Client: The target is a Micrococcaceae protein containing an RNA polymerase sigma factor 70 region 4 type 2 domain, and the binder is a 64-residue minibinder.

The target sequence, possibly just one domain of the protein, is: METRTQSDVDAPDRPDVEELHRLYSQNVYRFTYRRILDIDSAQQITNDVFRLAWHRNIPLGPEALPWLLVTAKKLVSNELRALNREKQLARKATEQHLAQRPENGSELGEQVQAILETLREKDREVLMLTYWDGLSTTEIASVLGCSLESIKSRLFRARKAFERKAPSSMLKGGSN

The starting binder is: MPDDADLSPAERYRLVANKYYAGSLLGIADRDLIRALAERWRAHAEAGDIGVRFVYDRIERDLR

What is the site like?

Consultant: It is mostly helical. The target offers aromatic and aliphatic side chains, including Y33, L37, V112, Y131, W132 and F162, along with charged ones such as R30 and E107. Every structure here, and every gain, loss or lack of change, is a computational estimate rather than a measurement. Each design is compared with the parent, meaning the best design so far.

Client: What does N18S+L25F do?

Consultant: Binder N18 hydrogen-bonds to target Q113, W132 and the G109 backbone, while binder L25 rests against target L127, Y131, W132 and F162. The pair is computed to be strongly unfavorable. No reliable binding arrangement emerges. Serine may be too short for those bonds and phenylalanine too bulky, but this design cannot separate the two.

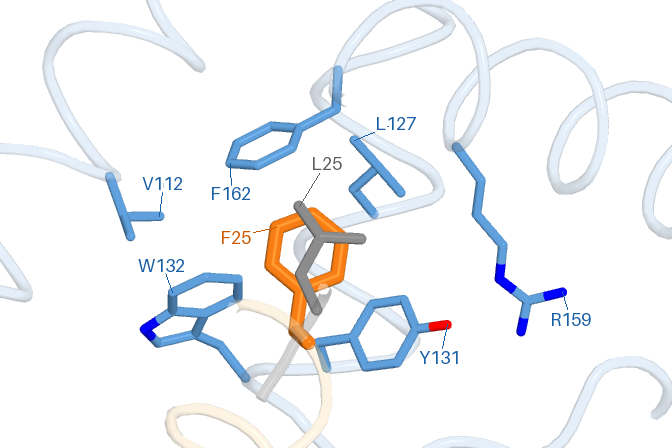
L25F, with the old side chain gray, the new one orange, and target residues including L127, Y131, W132 and F162 blue. These views use one predicted model apiece and draw its polar contacts as dashes; some don't hold up in repeat predictions, and the text doesn't count them.

Client: What about S24R+R40H?

Consultant: Binder S24 grazes target Y131, and binder R40 forms a salt bridge with target E107. The result is computed to be neutral, so the parent stays. R24 also only grazes Y131, and H40 makes no lasting target contact. The bridge may be dispensable, or one replacement may offset the other.

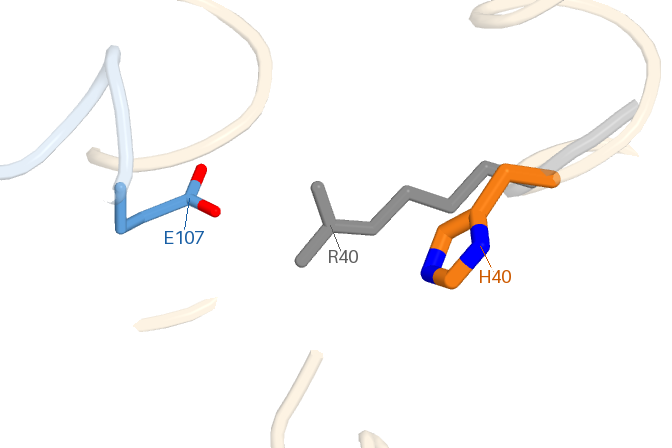
R40H beside target E107.

Client: And S24K alone?

Consultant: Starting from that same marginal contact with target Y131, this replacement is computed to be favorable and enters the parent. Lysine hardly reaches Y131 either, and binder R14 loses its packing against target Q113, so the contacts do not explain the gain. Lysine may simply suit the binder's second helix better than serine.

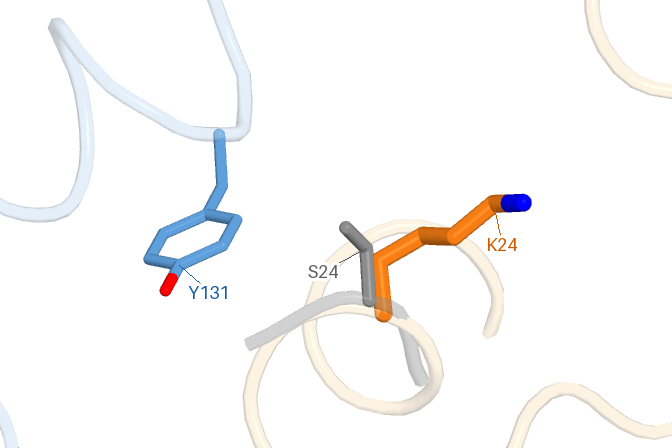
S24K beside target Y131.

Client: How does R14E fare?

Consultant: Binder R14, in the second helix, now only brushes target L37 and Q113. Reversing its charge is computed to be unfavorable, and the binder's placement becomes uncertain. Such light contacts explain little, though longer-range electrostatics could matter.

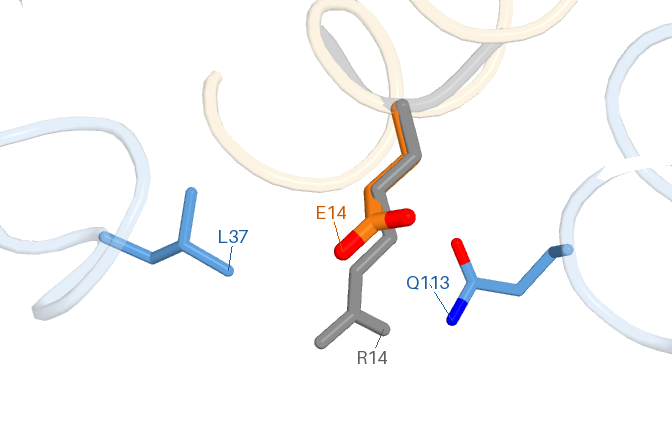
R14E overlaid on the parent's pose, with target L37 and Q113.

Client: What happens with I28E?

Consultant: Binder I28 sits in a loop against target G173. Glutamate there is computed to be strongly unfavorable. With no dependable model of the complex, one can only infer that a charge is costly where a hydrophobic side chain meets the target.

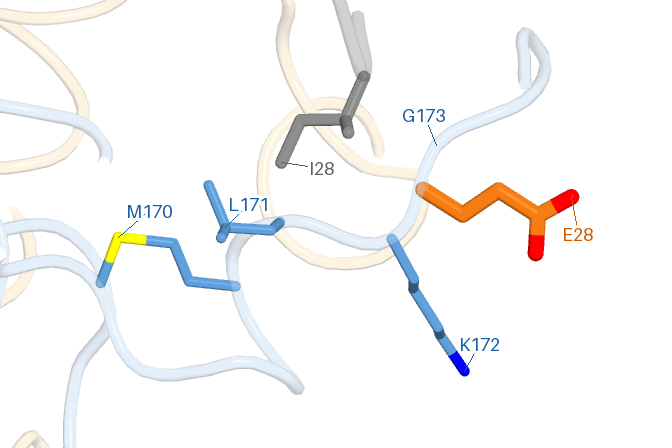
I28E overlaid on the parent's pose, with target M170, L171, K172 and G173.

Client: And G51V?

Consultant: Binder G51, in the fourth helix, makes faint contact with target Y33. The replacement is computed to be strongly unfavorable, leaving no well-defined pose. A branched side chain may disturb a close approach that glycine allows.

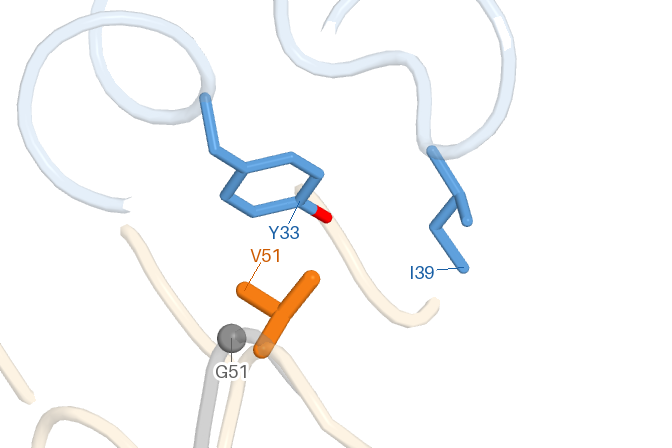
G51V overlaid on the parent's pose, with target Y33 and I39.

Client: What does Y13V do?

Consultant: Binder Y13, in the second helix, lies across target Y33, R34 and L37. Valine is computed to be strongly unfavorable, and the binder cannot be placed with confidence. It probably cannot span the surface that the aromatic ring covers.

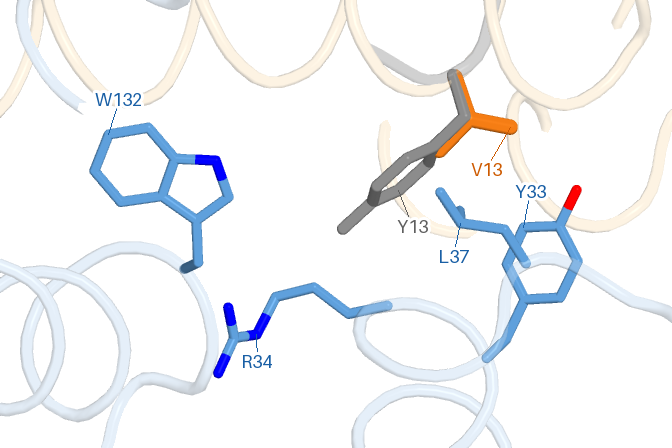
Y13V overlaid on the parent's pose, with target Y33, R34, L37 and W132.

Client: How about R58D?

Consultant: Binder R58, in the fourth helix, holds a positive charge near target R30. This reversal is computed to be favorable and is carried forward. D58 forms a salt bridge with R30, so the likely reason is that repulsion gives way to attraction.

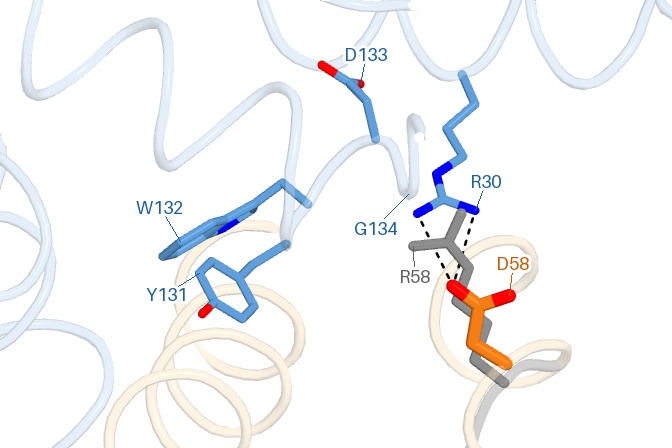
R58D with target R30, Y131 and W132.

Client: What comes of N18Y+K19Y?

Consultant: Binder N18 makes its hydrogen bonds while nestled against target G109 and V112, and binder K19 leans on target L108. Together the replacements are computed to be strongly unfavorable, with no trustworthy pose. A ring at position 18 may not fit the polar network, but neither tyrosine is tested alone.

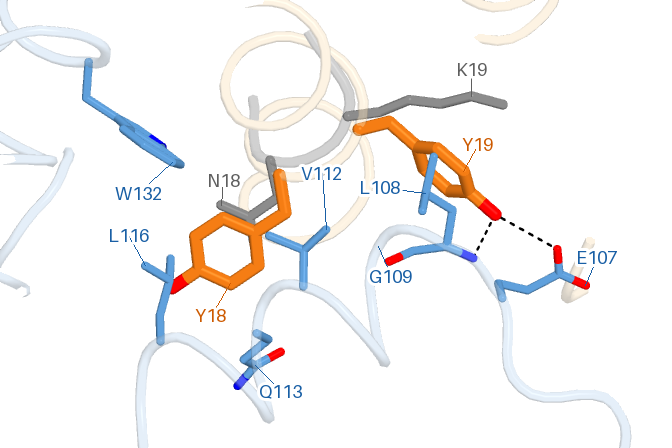
N18Y+K19Y with target L108, G109, V112, Q113 and W132.

Client: And A17I+F54Y?

Consultant: Binder A17 just reaches target W132, while binder F54 lies against target Q26, Y29 and R30. This design is computed to be strongly unfavorable, and its docking is unresolved. Crowding by isoleucine, an awkwardly placed tyrosine hydroxyl, or both could be responsible.

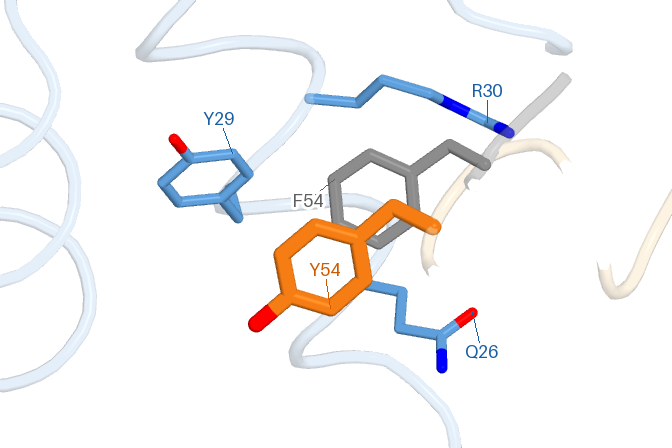
F54Y with target Q26, Y29 and R30.

Client: What about A22G?

Consultant: Binder A22, in the second helix, contacts target V112 and F162. In this parent, removing its methyl group is computed to be strongly unfavorable, and no convincing complex results. Glycine gives up packing and makes a helix more flexible, which this particular sequence may tolerate poorly.

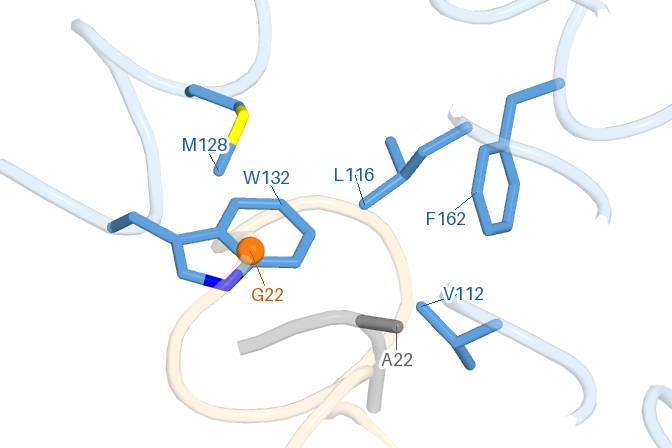
A22G overlaid on the parent's pose, with target V112, W132 and F162.

Client: What does L25F do by itself?

Consultant: Binder L25 here meets target L127, Y131 and F162. Phenylalanine is computed to be unfavorable. The ring adds target V112 and W132 to those contacts, and the binder shifts, bringing its P9 onto target I39 and its L26 onto target L108 and V112. Meanwhile, binder N18 loses its packing against target V112 and its hydrogen bonds to G109 and W132. The extra packing apparently does not repay the damage to that network.

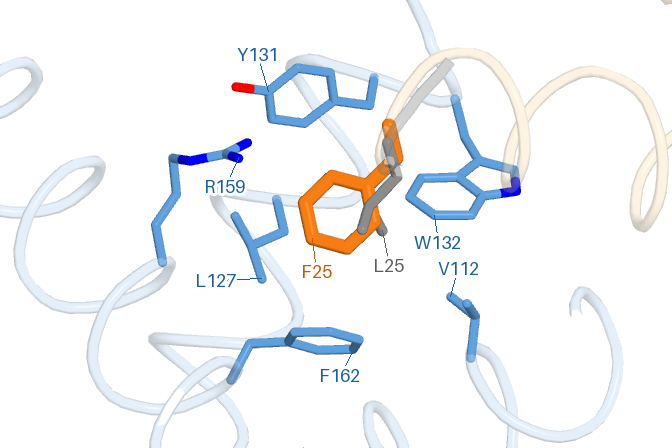
L25F with the parent overlaid on the new pose, near target V112, L127, Y131, W132 and F162.

Client: And L15R+A22G?

Consultant: Binder L15 rests on target E107 and G109, and binder A22 on target V112 and F162. The combination is computed to be strongly unfavorable, without a reliable pose. A22G alone does similar harm in this parent, so arginine's own effect is unknown.

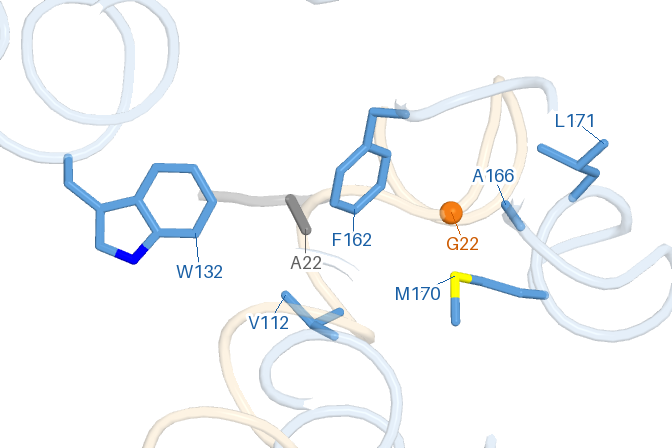
A22G overlaid on the parent's pose, with target V112, W132, F162 and M170.

Client: How does A5D+K19M fare?

Consultant: Binder A5, in the first helix, has no persistent target contact, and binder K19 touches target L108. The pair is computed to be favorable, and both join the parent. D5 still has no steady partner and M19 keeps the L108 contact, while binder L26 loses one with target L171. Uncharged methionine may suit leucine better, and aspartate near a helix's start can stabilize it, but the credit cannot be divided.

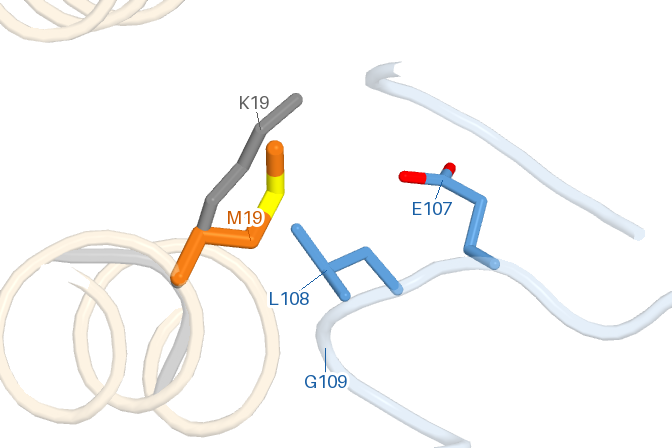
K19M with target E107, L108 and G109.

Client: What does G51V do in this parent?

Consultant: Binder G51 still only skims target Y33, and valine is again computed to be strongly unfavorable. This time it is modelled against Y33, so the contact alone does not explain the loss. The added bulk may strain the interface or the binder's own fold.

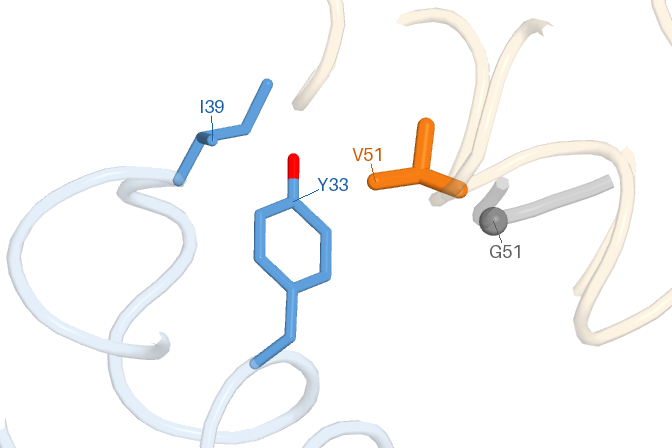
G51V with target Y33 and I39.

Client: And Y13V+R14E?

Consultant: Binder Y13 covers target Y33, R34 and L37 and now hydrogen-bonds to R34, while binder R14 meets target L37 and Q113. Replacing both is computed to be strongly unfavorable, leaving the placement uncertain. Each also hurts alone in an earlier parent, and lost coverage around L37 is a plausible cause.

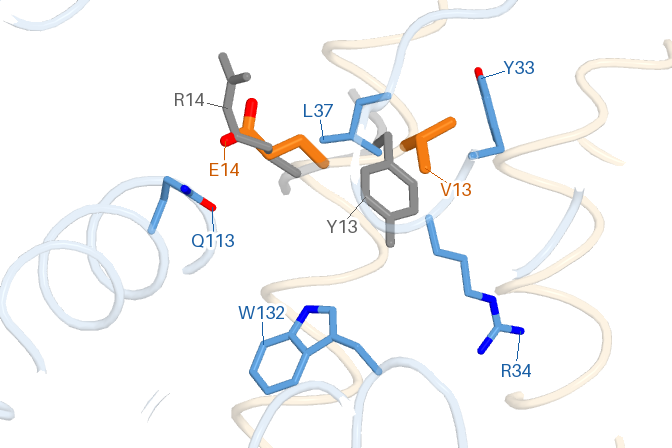
Y13V+R14E with target Y33, R34, L37, Q113 and W132.

Client: What about A22G in this parent?

Consultant: Binder A22 now sits against target V112 and W132. Here glycine is computed to be favorable, and it is kept. G22 scarcely contacts either residue, but binder L25 gains target W132 and binder I28 gains target L108. Binder Y13 and Y21 lose hydrogen bonds to target R34, and binder R14 loses its packing with target L37. Only A5D+K19M separates this parent from the one in which A22G is strongly unfavorable. Perhaps that pair steadies the binder enough for glycine to permit useful repacking.

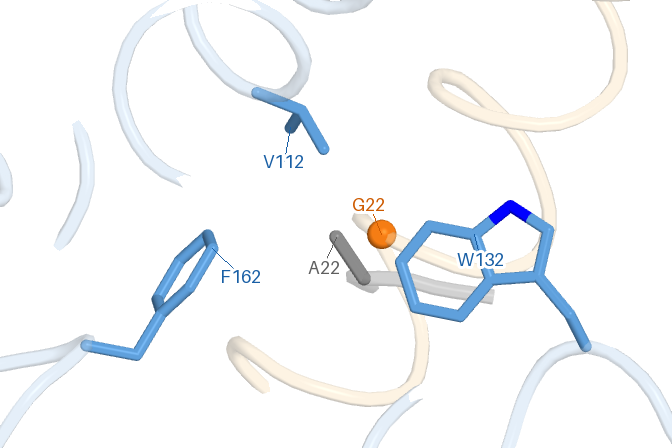
A22G with target V112, W132 and F162.

Client: Which design is best overall?

Consultant: The one carrying A5D+K19M+A22G+S24K+R58D. It is computed to be strongly favorable relative to the start, and its interface is predicted with confidence.

Its sequence is: MPDDDDLSPAERYRLVANMYYGGKLLGIADRDLIRALAERWRAHAEAGDIGVRFVYDDIERDLR

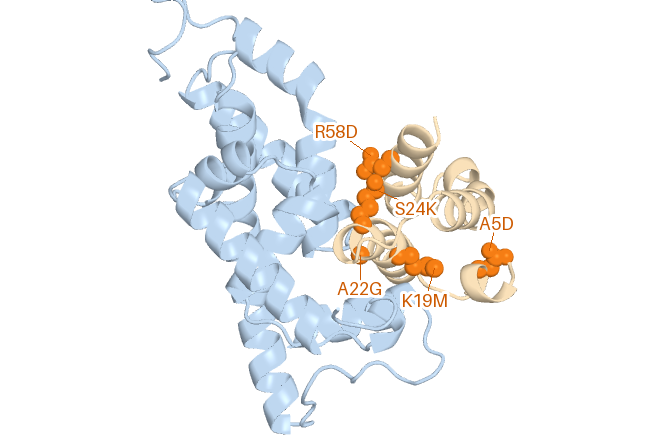
The whole final complex, with the target pale blue, the binder pale orange, and side chains that differ from the start as orange spheres.

Client: So what does this target want from a binder?

Consultant: The predictions favor an interface carried by the binder's second helix. It has aromatic Y13 across target Y33, R34 and L37, compact polar N18 bonding to target G109, Q113 and W132, and leucine at 25 against target L127, Y131, W132 and F162. Around these, hydrophobic binder M19 and I28 meet target L108, and acidic binder D58 pairs with target R30. Lysine at binder position 24 and glycine at 51 are also preferred, for less clear reasons.

In the binder, the predictions argue against glutamate at 14 or 28, valine at 13 or 51, phenylalanine at 25 and arginine at 58. Added contacts do not necessarily improve predicted binding, and glycine at 22 is favored only alongside A5D+K19M, so a replacement needs judging in the sequence that will carry it.